Mutating a nanobody against a bacterial transposase

The target is a bacterial transposase: MEREAILAVCNKEAYQSLPPTQIVPLLADDGVYLASESSFYRVLKAADQLHHQGKAQAPKVMSKPAAHCATAANQLWSWDITFLASTVVGLFYRLYLVMDIYSRKIVGWEIHDNESASHAAQLIREACLAEGVGESGLVLHSDNGSPMKGATTLATLQRLGVVPSFSRPSVSNDNPYSESLFGTMKYTPAFPSRPFGSLSEAREWVHGFVHWYNERHRHSAIQFVTPAERHRGDDGAVLAKRKTVYEQANRSTHGAGVELSEIGNRLMKCG

The starting nanobody, numbered sequentially along its chain, is: EVQLVESGGGLVQAGGSLRLSCVASGIIPSDGFMAWYRQPPGNERDWVATIFGGITFYADSVKGRFTVSRDNAKNTLYLQMNSLEPEDTATYYCWDFDKMIWGQGTLVTVSS

All structures and binding effects described here are computed predictions, not experimental measurements.

1. The first mutant is Gly26His/Asp31Tyr, in the nanobody's CDR1. In the starting design, which serves as the parent, Gly26 makes a backbone hydrogen bond to target Glu13 and Asp31 makes one to target Arg216. Predicted affinity falls, and the parent stays. The mutant cannot be placed reliably on the target, so its contacts are unknown. Removing a negative charge near Arg216 could hurt, as could replacing a flexible glycine, but the two effects cannot be separated.

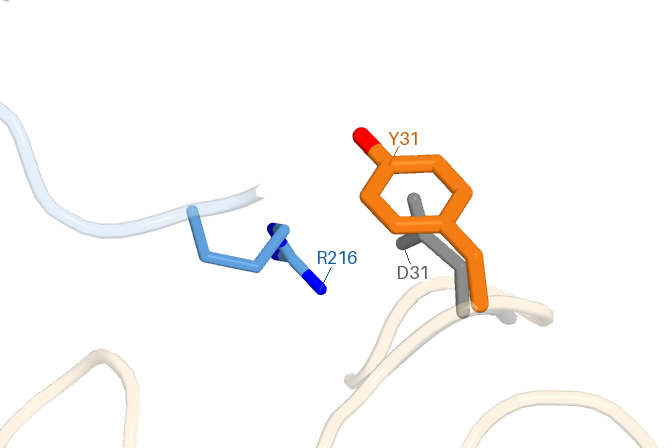
Asp31Tyr beside target Arg216, with the old side chain in gray, the new one in orange and the target residue in blue. In every panel, a dashed line is a polar contact in that particular model; a bond that most other predictions lack is treated as absent in the text.

2. Lys99Arg/Met100Gln changes CDR3, where Lys99 has a backbone hydrogen bond to target Ser17 and Met100 rests on target Pro189. The pair is predicted to be beneficial, and this mutant becomes the parent. Arg99 keeps the bond and adds packing against target Ala14, while Gln100 only grazes target Ser17, Thr188, Pro189 and Trp212. Elsewhere, binder Phe57 loses contact with target Gly208. The arginine's longer reach may help, although neither mutation is tested alone.

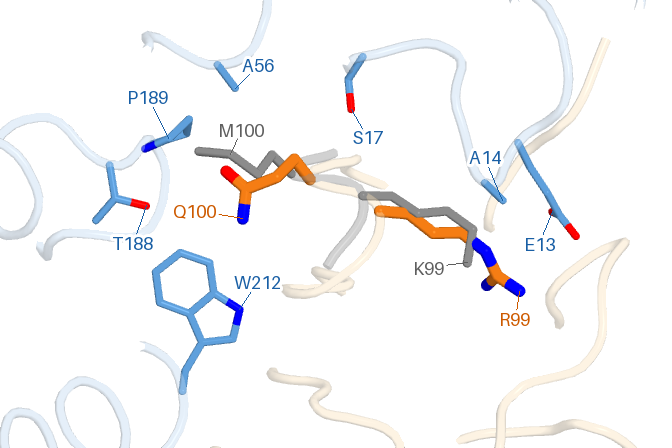
Lys99Arg/Met100Gln among target residues including Ala14, Ser17, Thr188, Pro189 and Trp212.

3. Ser30Asp/Phe97Trp combines a CDR1 position that has no persistent target contact with a CDR3 phenylalanine lying against target Ala190 and Trp212. Predicted affinity rises, and both mutations are carried forward. Trp97 retains those contacts, extends to target Thr188, Trp205 and Phe209, and makes a backbone hydrogen bond to Trp212. Asp30 finds no stable partner. The likeliest explanation is that the larger indole fills an aromatic pocket more completely, though this mutant alone cannot exclude a contribution from Asp30.

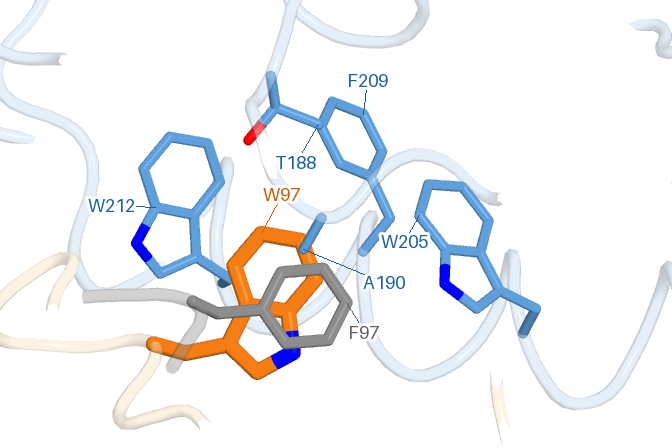
Phe97Trp with target Thr188, Ala190, Trp205, Phe209 and Trp212.

4. Gln100Lys puts a positive charge on a CDR3 residue that, in the current parent, leans on target Leu18. Predicted affinity is much lower, so Gln100 stays. No dependable binding pose emerges. One possibility is that a charged amine is harder to accommodate than a neutral amide beside this nonpolar side chain.

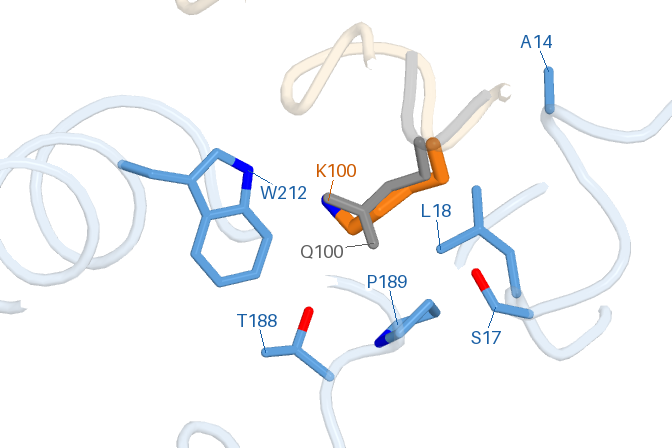
Gln100Lys superimposed on the parent's pose, near target Ser17, Leu18, Thr188, Pro189 and Trp212.

5. Asp98Ser replaces a CDR3 aspartate that lies against target Arg216 and forms a salt bridge with it. The mutation is predicted to be strongly deleterious and is dropped. Ser98 hardly reaches the arginine, and binder Asp31 also loses its backbone hydrogen bond to it. New packing between binder Gln100 and target Trp212 apparently does not compensate. The charge pair probably matters both directly and by holding Arg216 in place for CDR1.

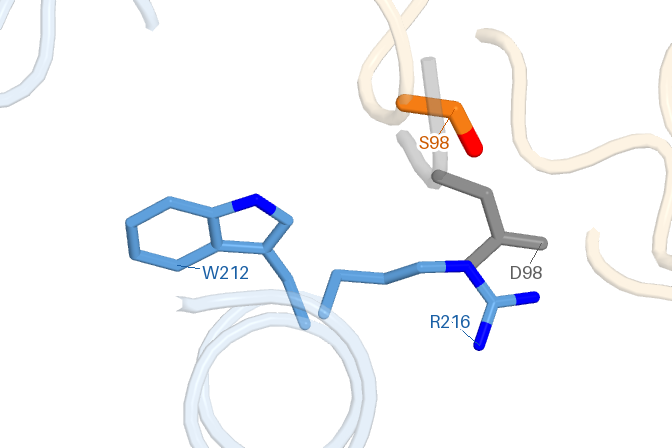
Asp98Ser with target Trp212 and Arg216.

6. Ala59Tyr enlarges a CDR2 residue that just brushes target Glu201. Predicted affinity is lower, and the parent is unchanged. Tyr59 does pack against Glu201, so added contact is not enough to improve a design. The contacts do not explain the loss, though the bulky ring might crowd the carboxylate or shield it from water.

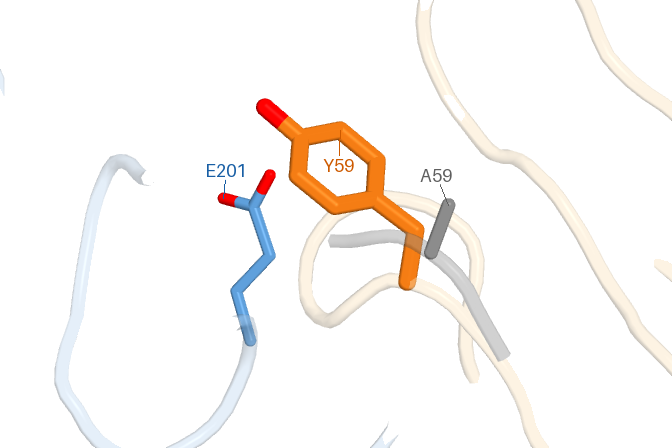
Ala59Tyr beside target Glu201.

7. Phe52Lys/Phe57Tyr alters two CDR2 rings that lie along a target helix, Phe52 on His211 and Phe57 on Glu204 and His207. Predicted affinity falls sharply, and both phenylalanines are retained. The mutant's pose is too uncertain to interpret. Exchanging a flat hydrophobic ring for a charged chain is the more drastic change and the likelier cause, but the added tyrosine hydroxyl may also contribute.

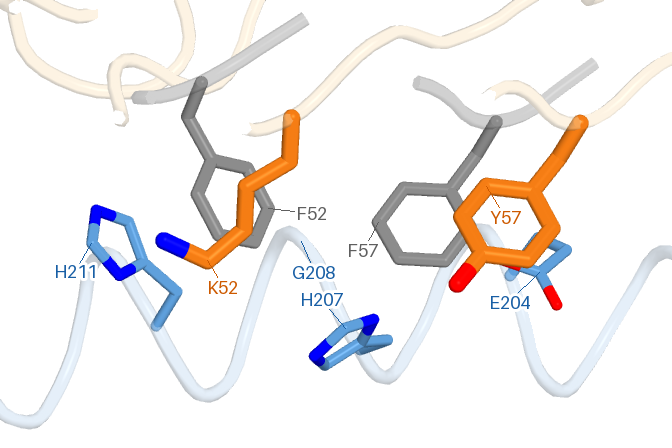
Phe52Lys/Phe57Tyr with target Glu204, His207, Gly208 and His211.

8. Ala59Pro returns to the CDR2 alanine and its glancing contact with target Glu201. This mutation is predicted to be neutral, and Ala59 remains. Like tyrosine, proline sits against Glu201 without bringing a gain. Together the two mutants suggest that packing here is worth little, and that a compact residue is tolerated better than a large one.

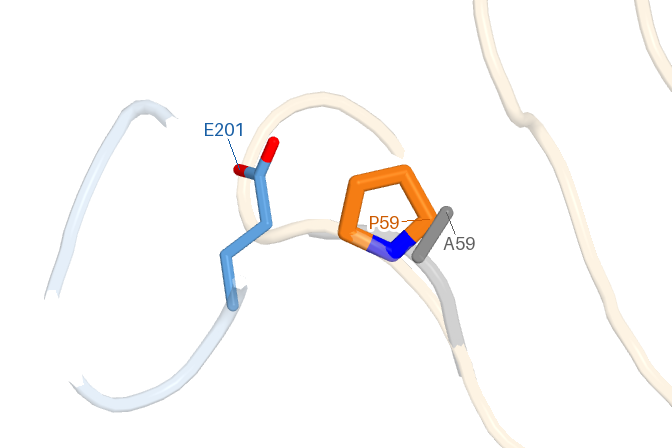
Ala59Pro beside target Glu201.

9. Gly53Asp adds an acidic side chain at a CDR2 position with no lasting target contact. Predicted affinity is higher, and the mutant becomes the parent. Asp53 has no consistent partner either, so direct contacts do not account for the gain. It might restrict the loop's flexibility or attract target Arg216 from a distance, but both ideas are conjecture.

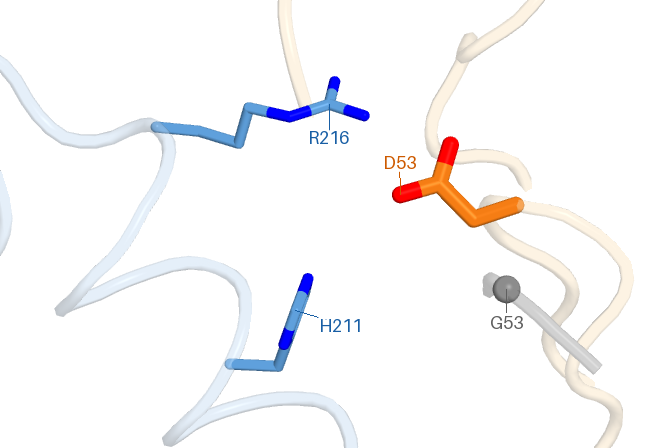
Gly53Asp with target His211 and Arg216.

10. Trp97Phe restores the original CDR3 residue where tryptophan contacts target Thr188, Ala190, Trp205, Phe209 and Trp212. The reversion is predicted to be highly deleterious, and Trp97 is kept. Phenylalanine reaches only Ala190 and Trp212 and lacks the backbone hydrogen bond, although binder Asp98 picks up a hydrogen bond to Trp212. Because Asp30 is still present in the binder, this mutant isolates position 97 and supports the idea that the pocket needs the full indole.

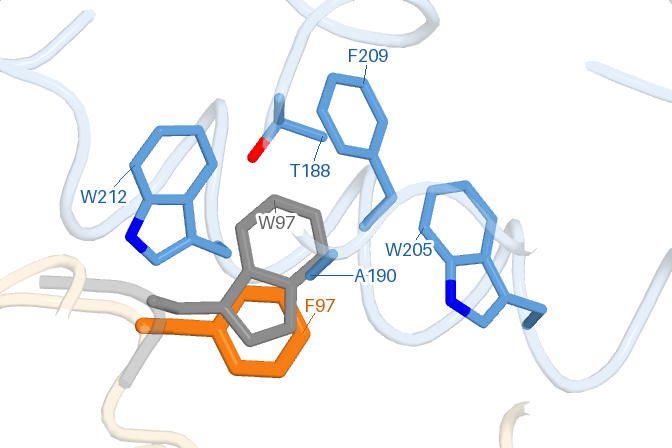
Trp97Phe with target Thr188, Ala190, Trp205, Phe209 and Trp212.

11. Phe33Val shrinks a CDR1 residue that touches target Gly208, His211, Trp212 and Arg216. Predicted affinity rises, and Val33 joins the parent. Valine keeps all of these contacts except Arg216. Binder Pro29 and Asp31 now pack against that arginine, though Asp31 gives up its backbone hydrogen bond to it, and binder Phe52 reaches Gly208. The smaller side chain seems to let its neighbors settle closer to the helix.

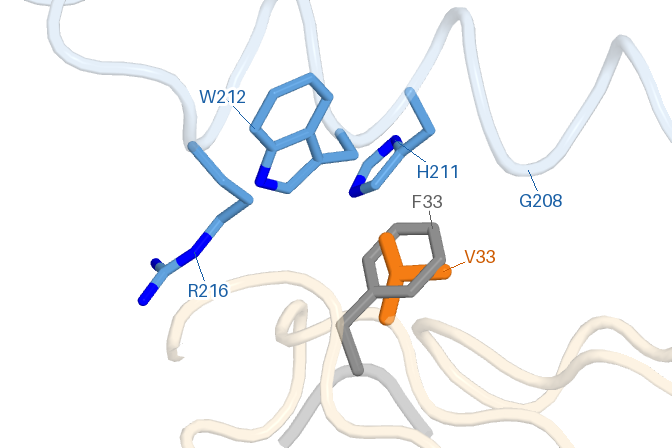
Phe33Val with target Gly208, His211, Trp212 and Arg216.

12. Tyr58Arg changes a CDR2 residue linked to target Glu204 by a backbone hydrogen bond. Predicted affinity is essentially unchanged, and the parent keeps Tyr58. The bond survives, as one might expect of a main-chain interaction, but Arg58 forms no salt bridge. In the binder framework, Glu44 loses its hydrogen bond to target Ser193 and Lys63 its salt bridge to Glu204. The side chain at position 58 appears to matter little.

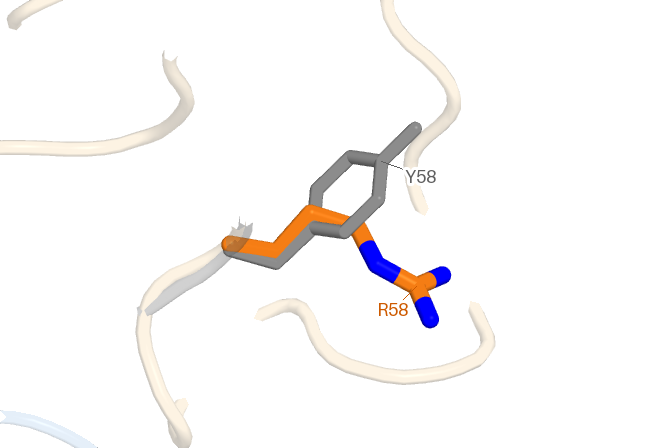
Tyr58Arg, with the parent superimposed on the mutant's pose and no target residue near enough to be drawn.

13. Asp98Tyr puts an aromatic ring in place of the CDR3 carboxylate paired with target Arg216. Predicted affinity falls steeply, so Asp98 stays. There is no trustworthy pose to inspect. Still, a small neutral residue and a large one have now both fared badly here, which points to the lost negative charge as the common cause.

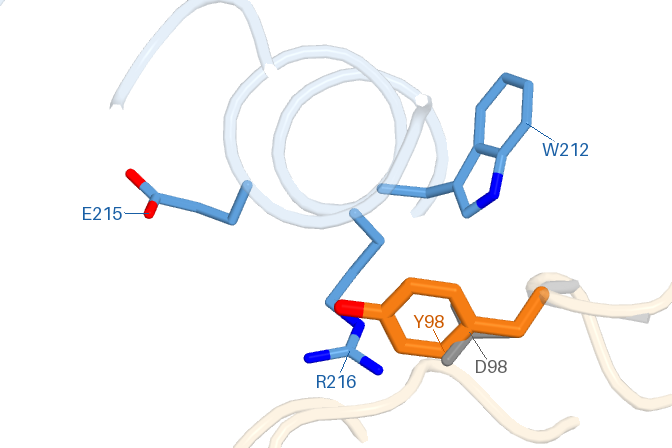
Asp98Tyr superimposed on the parent's pose, with target Trp212, Glu215 and Arg216.

14. Gly32Glu introduces a carboxylate in CDR1, where glycine makes only marginal contact with target Arg216. The mutation is predicted to be neutral and is not adopted. Glu32 likewise only skims the arginine, and binder Pro29 loses its packing there. With binder Asp31 and Asp98 already engaging Arg216, another acid may have little to add.

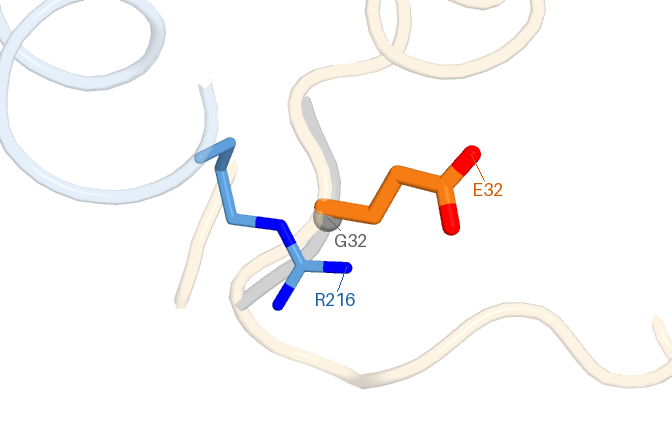
Gly32Glu near target Arg216, with the parent superimposed on the mutant's pose.

The best design is mutant 11, which carries Ser30Asp/Phe33Val/Gly53Asp/Phe97Trp/Lys99Arg/Met100Gln. Its predicted affinity is much higher than that of the starting nanobody, and its interface is modelled with confidence. Its sequence is: EVQLVESGGGLVQAGGSLRLSCVASGIIPDDGVMAWYRQPPGNERDWVATIFDGITFYADSVKGRFTVSRDNAKNTLYLQMNSLEPEDTATYYCWDWDRQIWGQGTLVTVSS

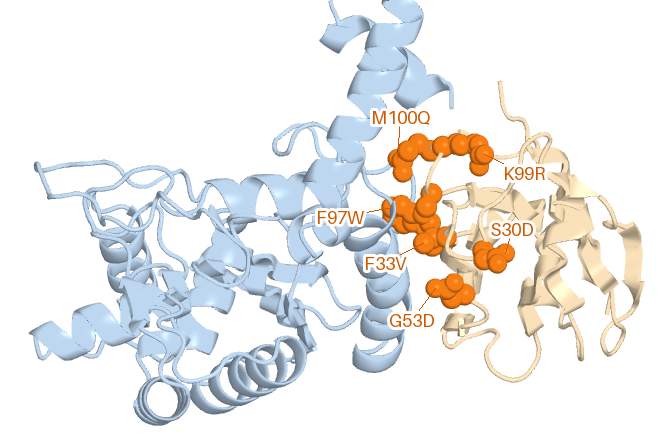
The final complex, with the target in pale blue, the nanobody in pale orange and the side chains that differ from the start as orange spheres.

The predictions favor a binder that covers the target helix from Glu201 to Arg216 and the adjoining loop from Thr188 to Arg194. The clearest preferences are in CDR3: tryptophan at position 97, for the pocket lined by target Trp205, Phe209 and Trp212, and aspartate at 98, to pair with target Arg216. Along the helix, valine is preferred to phenylalanine at binder position 33, and Phe52 and Phe57 are best retained, though they are only tested together. Binder Arg99 and Gln100 are favored as a pair, and Asp53 is favored without any steady contact.

The framework also contributes to the modelled interface, although no mutation tests it. Binder Tyr37 hydrogen-bonds to target Ala190 and Trp205, binder Asp46 pairs with target Arg194, and binder Trp47 lies on target Glu204 and Trp205.

The binder changes to avoid, on these predictions, are a smaller ring at 97, a neutral residue at 98, lysine at 100, a bulky ring at 59, and the combinations Gly26His/Asp31Tyr and Phe52Lys/Phe57Tyr. Glutamate at 32, arginine at 58 and proline at 59 are tolerated but offer no predicted gain.